Mutating a nanobody against a putative phospholipid-binding protein

The target was a putative phospholipid-binding protein, or possibly one domain of it. Its site lay mainly on two helices, with neighbouring strands and loops, and mixed hydrophobic side chains with charged ones. All structures here were computed, and each effect on binding comes from a calculation rather than an experiment.

Target sequence: MIGQASTLDTGCATEAYDSVRTHLMERQIAHRAFGRIYDLHVDCSGGRVVLQGRCRTYHTKQLAHEAALDLAESSARVDNQIVVG

Starting nanobody: QVQLVESGGGSAQPGGSLRLSCAVSGSIALIDSMGWFRQAPGKQRELVARIKNIDDSTNYADSVKGRFTISRDNGWNTVYLQSNSLKPEDSAVYYCNVIKLGFRTPDEPDYWGQGTQVTVSS

Structure prediction before any mutation:
């Protein structure tokens, strides 16, 4: 409940806030992965950025992971659920 | 910690073309919009072109519509201004501008490049 704990435990702030940021994040990750992630979805829950989608290579999955860490300014944990296959 | 470095300026003849580039480097951050402004001697800095990252909508100064095109490269780390059919009145220092959107908070700080000179001979 205390604002300082929320500040230290960064990531998702409010629902409206998070929706805009997750949409921008989806767009920027998609472009950084050269459009090679299918059905990309980014969700922000419990202080974690969750990546979902499908791609053909582990390299592409890693690009998405690194992009998410950068865009969250390393203030959130990244849970990368993108499926390679 | 967004850093902006412009390139591609120089001299052109009327009717010529130049492609300006702005590399966005440092820590990658959520970017709300990317754009170009210009300032001629004795004049105020004016918007030339802007692109919003949420939906790719663009805004151009009337004086450049149909001649200039703003675009981005893969990953949106570089913004371009393709400047065609150049006129002497396009001579100015061109500045790259980026508005950042904070991940945790709704702040939108403006970031500016150092500027690159475009000179179109009269």
């Amino acid at each position: 409940m205390i604002g300082q704990a929320s500040t230290l435990d960064t990531g998702c702030a409010t629902e409206a806030y998070d929706s805009v940021r997750t949409h921008l994040m989806e767009r920027q990750i998609a472009h950084r992965a050269f459009g090679r992630i299918y059905d990309l979805h980014v969700d922000c829950s419990g202080g974690r950025v969750v990546l979902q989608g499908r791609c053909r290579t582990y390299h592409t999955k890693q690009l998405a992971h690194e992009a998410a860490l950068d865009l969250a300014e390393s203030s959130a944990r990244v849970d990368n659920q993108i499926v390679v296959g | 910690q967004v850093q902006l470095v412009e390139s591609g300026g120089g001299s052109a003849q009327p009717g010529g073309s130049l492609r300006l580039s702005c590399a966005v480097s440092g820590s990658i951050a959520l970017i709300d919009s990317m754009g170009w402004f210009r300032q001629a001697p004795g004049k105020q800095r004016e918007l030339v072109a802007r692109i919003k990252n949420i939906d790719d909508s663009t805004n151009y100064a009337d004086s450049v519509k149909g001649r200039f095109t703003i675009s981005r490269d893969n990953g949106w780390n570089t913004v371009y201004l393709q400047s065609n059919s150049l006129k002497p009145e396009d001579s100015a220092v061109y500045y790259c501008n980026v508005i950042k959107l904070g991940f945790r908070t709704p702040d939108e700080p403006d970031y500016w490049g150092q500027g690159t000179q475009v000179t179109v001979s009269s």

Numbering runs sequentially along each chain, not by an antibody scheme. The starting binder, the first running best, used all three of its binding loops. CDR1 lay against the target's Leu24, Met25 and Leu71, CDR2 met the target's Arg27, and CDR3 reached the target's Arg21 and Glu73.

The first variant changed Leu101 to Thr and Arg104 to Leu, both in CDR3. These substitutions were predicted to reduce affinity greatly. Leu101 had packed against the target's Arg21, and Arg104 against the target's Thr10. The variant could not be placed reliably, so its contacts were unknown, but shorter side chains may have left both surfaces poorly covered.

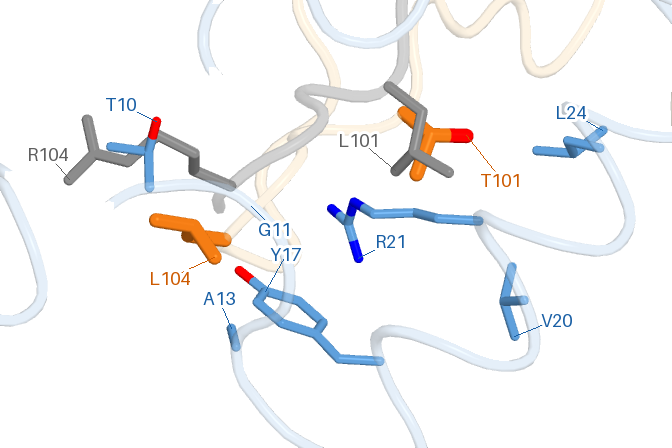
Leu101 to Thr and Arg104 to Leu near the target's Thr10 and Arg21, with old side chains gray, new ones orange and target residues blue. Here and below, any dashes link polar atoms that lie close in one sampled model; the description keeps to bonds found in a majority of the models.

Swapping Asp55 to Gly in CDR2 and Phe103 to Ile in CDR3 left a much weaker predicted binder. Asp55 had only grazed the target's Arg27, whereas Phe103 had packed against the target's Gly11, Met25 and Ala72 and made a backbone hydrogen bond to its Arg21. No dependable pose emerged. Isoleucine is hydrophobic too, but may have lacked the ring's reach and breadth.

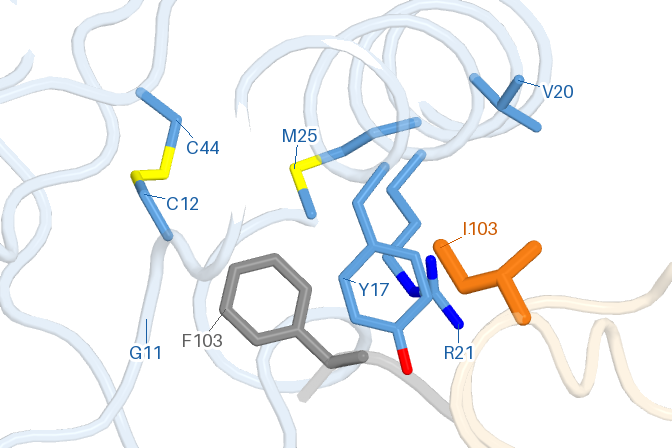
Phe103 to Ile near the target's Gly11, Arg21 and Met25.

As for Leu101 to Glu with Phe103 to Asp, the binder was expected to bind far worse. Two CDR3 side chains that had packed against the target became acidic, and the binding geometry became uncertain. Despite the target's nearby Arg21, a carboxylate probably suited its nonpolar Met25 and Ala72 poorly, since burying a charge means stripping away water.

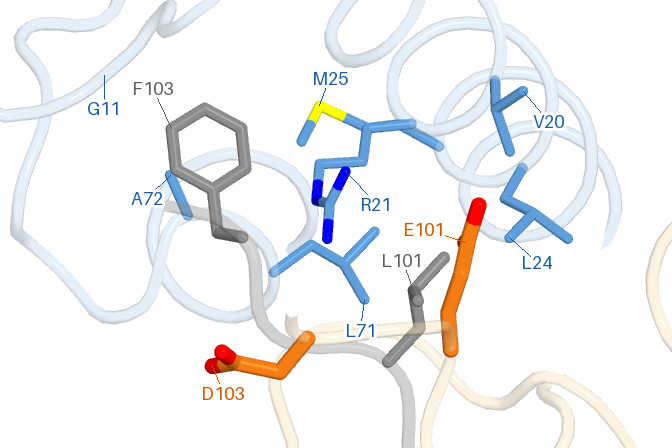
Leu101 to Glu and Phe103 to Asp near the target's Arg21, Met25 and Ala72.

All told, the variant with Leu30 to Tyr in CDR1 and Gly102 to Ala in CDR3 bound much more weakly in the model. Leu30 had nestled among the target's Arg21, Leu24, Met25 and Leu71, while Gly102 had made a backbone hydrogen bond to that arginine. Tyrosine may have been too bulky for the space, though without a trustworthy pose neither mutation could be singled out.

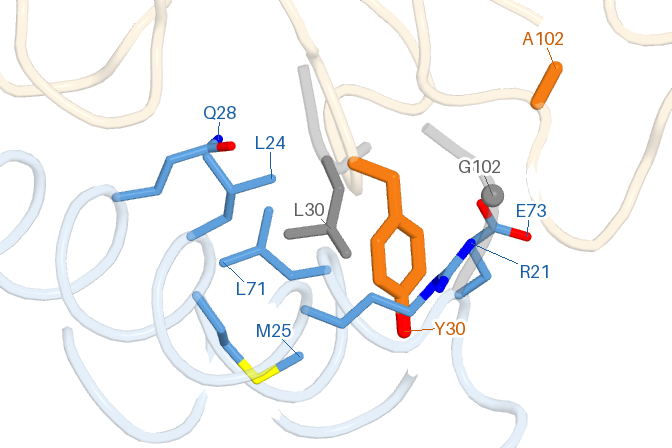
Leu30 to Tyr and Gly102 to Ala near the target's Arg21, Leu24, Met25 and Leu71.

The variant carrying Leu30 to Glu and, in CDR2, Ile54 to Thr was a far weaker predicted binder than the running best. Ile54 had rested on the target's His23 and Leu24, with a backbone hydrogen bond to its Arg27. The new complex was unresolved, but making both positions polar plausibly removed hydrophobic cover from the target's Leu24, which both had touched.

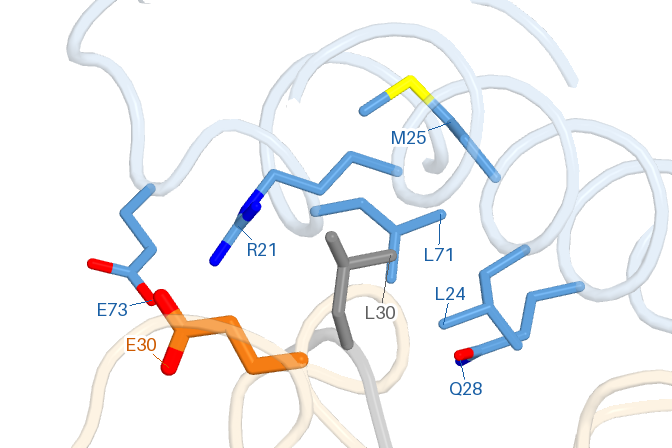
Leu30 to Glu near the target's Leu24, Met25 and Leu71.

When Asp55 to Ala and Gly102 to Val were introduced, the modelled complex was much weaker. No convincing placement was found, and the old contacts explained little. Valine, which branches close to the backbone, might have disturbed the hydrogen bond from position 102 to the target's Arg21, or Asp55 might have supported the shape of CDR2.

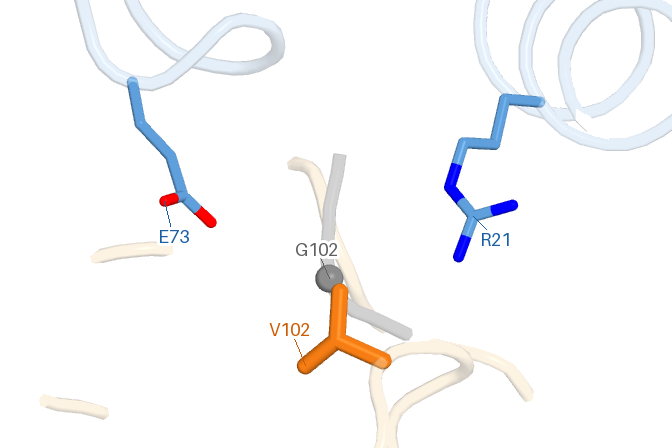
Gly102 to Val near the target's Arg21 and Glu73.

The CDR3 substitutions Gly102 to Gln and Thr105 to Pro enhanced predicted affinity. Gln102 kept the backbone hydrogen bond to the target's Arg21, so glycine was not essential there. Thr105 had hardly reached that arginine, but Pro105 packed against it and the target's Tyr17, and the binder's Asp107 gained a salt bridge to it. A backbone hydrogen bond to the target's Gln28 moved from the binder's Ile31 to Gly75, and some packing elsewhere was lost. Proline restricts the backbone and may have steadied the loop. Both mutations entered the running best.

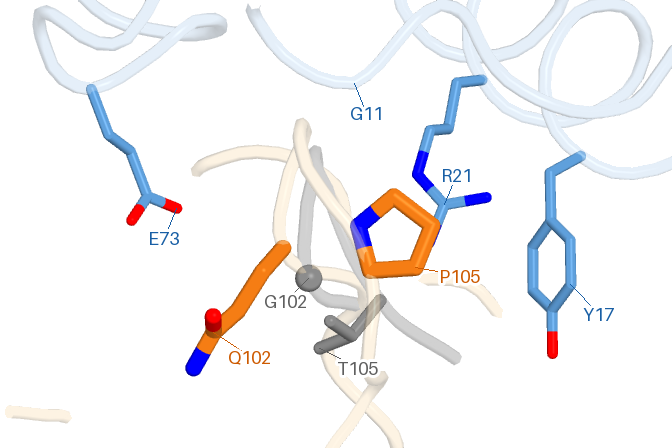
Gly102 to Gln and Thr105 to Pro near the target's Tyr17, Arg21 and Glu73.

Swapping Asn53 to Arg and Ile54 to Val in CDR2 gave a much weaker computed binder. Both original residues had made backbone hydrogen bonds to the target's Arg27, and Ile54 had by then been packing on its Val20 and His23. The variant had no reliable pose. A positive charge beside the target's arginine, less packing from valine, or both could have been responsible.

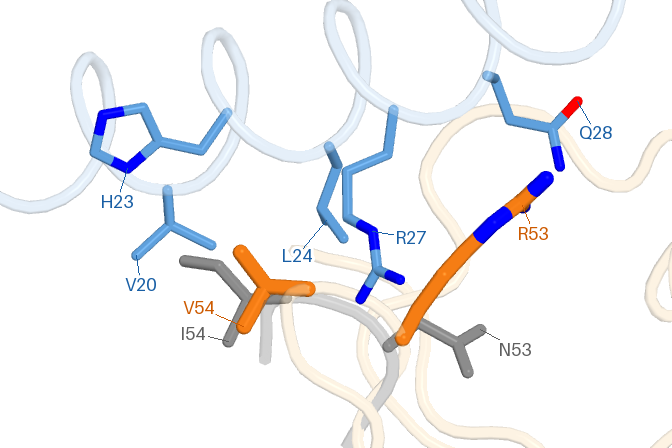
Asn53 to Arg and Ile54 to Val near the target's Val20, His23 and Arg27.

With Asn53 to Leu and Pro105 to Lys, the binder ended up binding far worse by prediction. Again its placement was uncertain. Lysine replaced the ring that had packed on the target's Tyr17 and Arg21, and may have repelled that arginine. Leucine, like arginine before it, may have fitted poorly where Asn53 had met the target's Arg27.

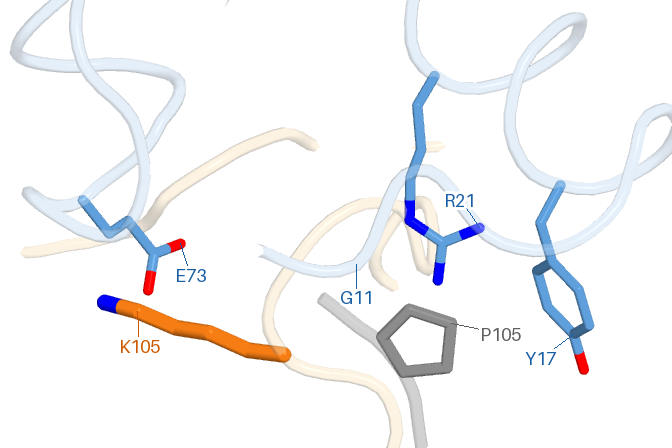
Pro105 to Lys near the target's Tyr17 and Arg21.

Overall, the variant with Asp32 to Tyr in CDR1 and Phe103 to Trp in CDR3 was predicted to bind more strongly. Tyr32 packed on the target's Val20, which aspartate had only brushed. Phe103 had been sitting among the target's Met25, Cys44, Val49 and Ala72. Trp103 kept those contacts and added packing on the target's Arg21 and Thr22, while giving up its Ser75 and Ala76 and the backbone hydrogen bond to Arg21. The binder's Arg104 gained a hydrogen bond to the backbone of the target's Ser75, although the binder's Glu108 came near the target's like-charged Glu73. Broader aromatic cover of nonpolar surface probably outweighed the costs, and both mutations were carried forward.

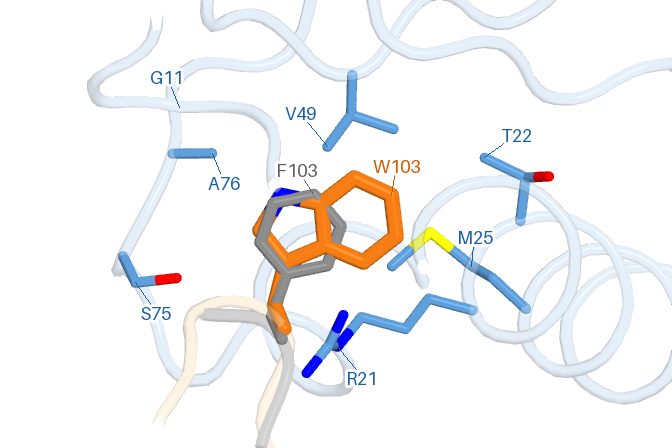
Phe103 to Trp among the target's Arg21, Thr22, Met25 and Val49.

The variant with Lys52 to Asn in CDR2 and Pro109 to Thr in CDR3 was a weaker predicted binder than the running best. Neither position held a lasting target contact before or after. Yet Tyr32, Ile54 and Trp103 lost packing on the target's Val20, His23 and Thr22, respectively, while Trp103 picked up its Gly11. This suggested an indirect effect through loop shape.

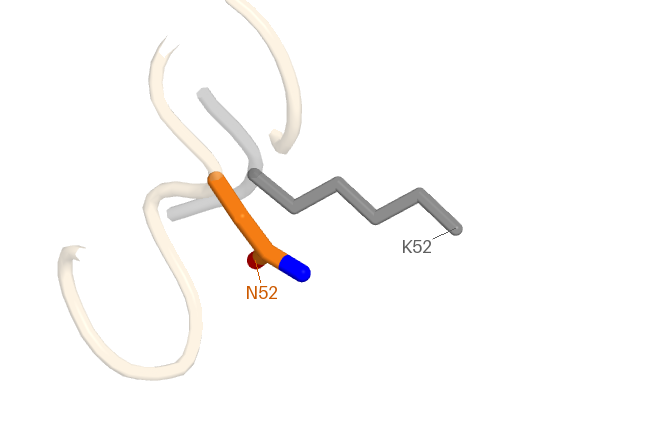
Lys52 to Asn, with no target residue close enough to be drawn.

When Leu101 to Asp and Asp107 to Gly were introduced into CDR3, the computed complex was weaker. Gly107 could not keep the salt bridge to the target's Arg21, and Asp101, only marginally in contact like the leucine before it, did not replace it. The binder shifted, Gln102 lost its hydrogen bond to that arginine, and Trp103 lost packing on the target's Arg21 and Thr22. The acid's exact position seemed to matter.

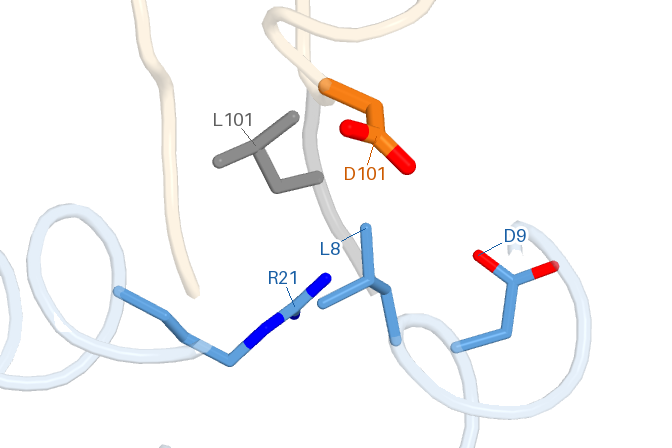
Leu101 to Asp near the target's Leu8, Asp9 and Arg21.

The substitutions Ile28 to Thr in CDR1 and Gln102 to Gly in CDR3 sharply reduced predicted affinity. Ile28 had only skimmed the target, whereas Thr28 made a backbone hydrogen bond to the target's Gln28. Position 102 switched its backbone hydrogen bond from the target's Arg21 to Tyr17. Tyr32 and Leu101 gained packing, but Leu30, Trp103 and Arg104 lost the target's Met25, Thr22 and Gly11, respectively. Glycine's flexibility may have let CDR3 slip.

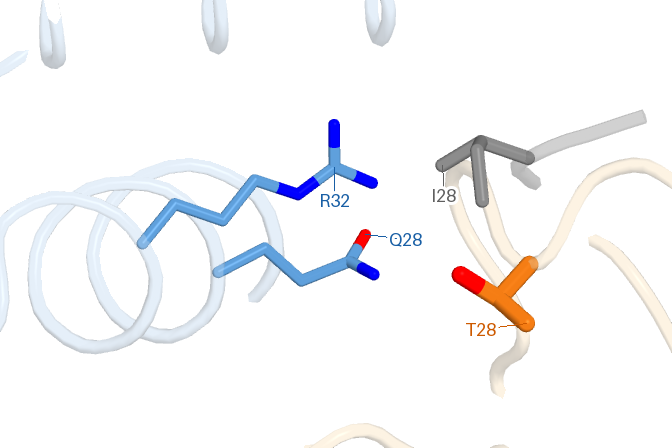
Ile28 to Thr near the target's Gln28 and Arg32.

Swapping Ile31 to Leu in CDR1 and Arg104 to Tyr in CDR3 was expected to leave a far weaker binder. Position 31 remained at the fringe of the target's Leu24. Tyr104 still packed on the target's Gly11 and Ser75, but lacked arginine's hydrogen bonds to the backbone of its Thr10 and Ser75. The salt bridge from Asp107 to the target's Arg21 also vanished. Packing alone apparently could not replace those polar links, even with Glu108 no longer near the target's Glu73.

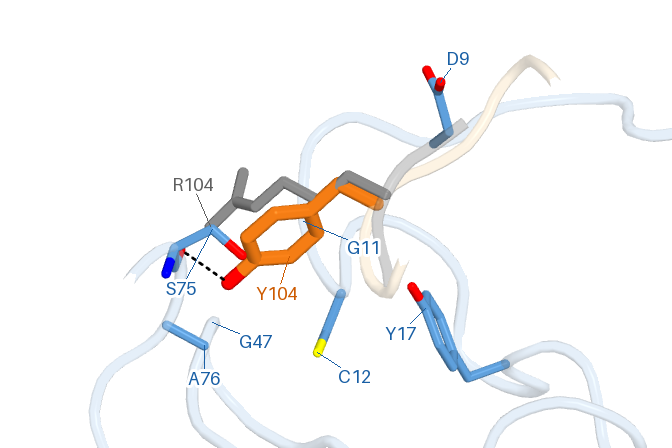
Arg104 to Tyr near the target's Gly11, Ser75 and Ala76.

As for Asp56 to Glu in CDR2 with Leu101 to Val in CDR3, predicted binding ended up far worse. Glutamate kept the charge but lost the salt bridge to the target's Arg27, perhaps because it was one carbon too long. The binder moved, and Val101 packed on the target's Arg21. Asn53 gained contacts with the target's Leu24 and Arg27, but Ile54 lost a backbone hydrogen bond to its His23, and framework residue Trp76 lost packing on its Gln28.

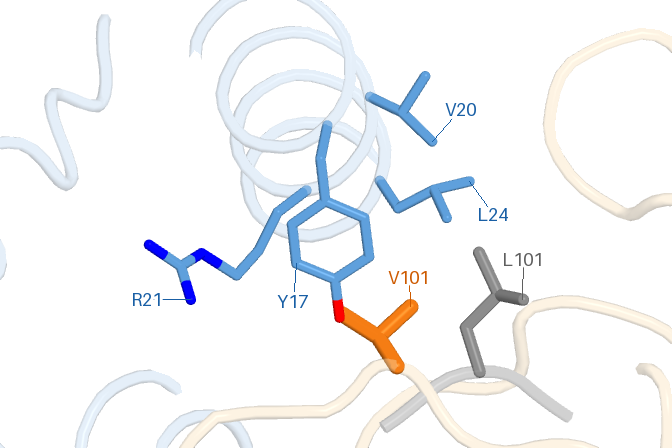
Leu101 to Val near the target's Val20, Arg21 and Leu24.

All told, the variant with Ile28 to Thr and Ser33 to Thr, both in CDR1, bound more strongly in the model and became the running best. Thr28 again traded slight contact with the target's Arg32, Asp70 and Leu71 for a backbone hydrogen bond to its Gln28. Position 33 made no stable contact either way, though it could have shaped the loop. Thr28's presence here suggested that the earlier loss owed more to Gln102 to Gly, although neither was tested alone.

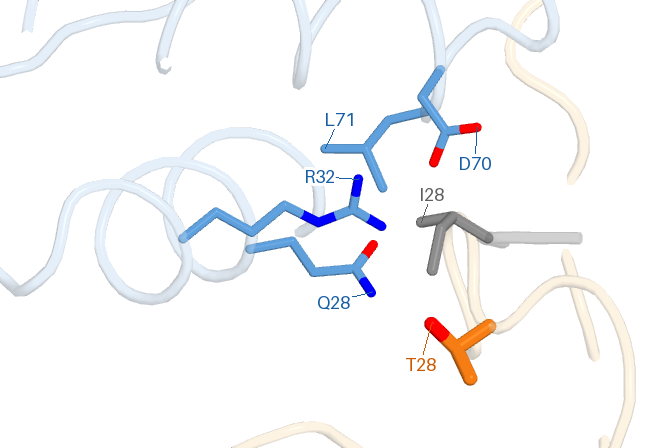
Ile28 to Thr near the target's Gln28, Arg32, Asp70 and Leu71.

This design was the overall best, predicted to bind far better than the start and with a confidently modelled interface. It carried Ile28 to Thr, Asp32 to Tyr, Ser33 to Thr, Gly102 to Gln, Phe103 to Trp and Thr105 to Pro.

Final nanobody: QVQLVESGGGSAQPGGSLRLSCAVSGSTALIYTMGWFRQAPGKQRELVARIKNIDDSTNYADSVKGRFTISRDNGWNTVYLQSNSLKPEDSAVYYCNVIKLQWRPPDEPDYWGQGTQVTVSS

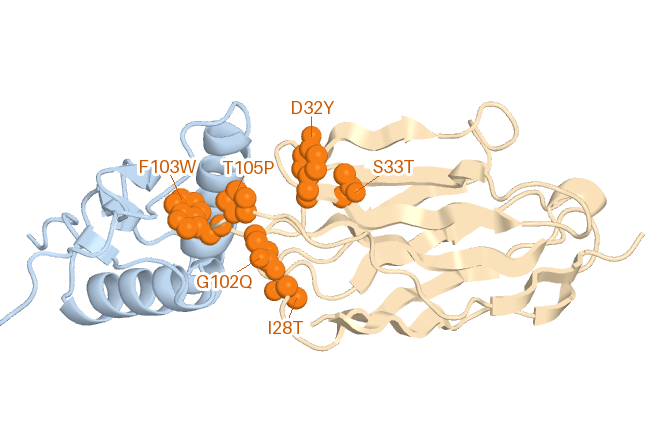
The whole final complex, with the target pale blue, the binder pale orange and side chains differing from the start as orange spheres.

Because mutations came in pairs, individual preferences remained inferences. The predictions favored a large aromatic at binder position 103, against the target's Met25, Cys44, Val49 and Ala72, with Leu30, Tyr32, Ile54 and Leu101 covering the helix around the target's Leu24. They favored a short acid beside each of two target arginines, Asp56 for Arg27 and Asp107 for Arg21, and Lys100 opposite the target's Glu73. Backbone hydrogen bonds from Thr28, Asn53 and Gln102 completed the fit, with Arg104 bonding to the target's backbone and Pro105 possibly bracing CDR3. The predictions disfavored charged or smaller residues at the hydrophobic positions, tyrosine at 30, added positive charge near the target's arginines, and moving or lengthening the salt-bridging acids.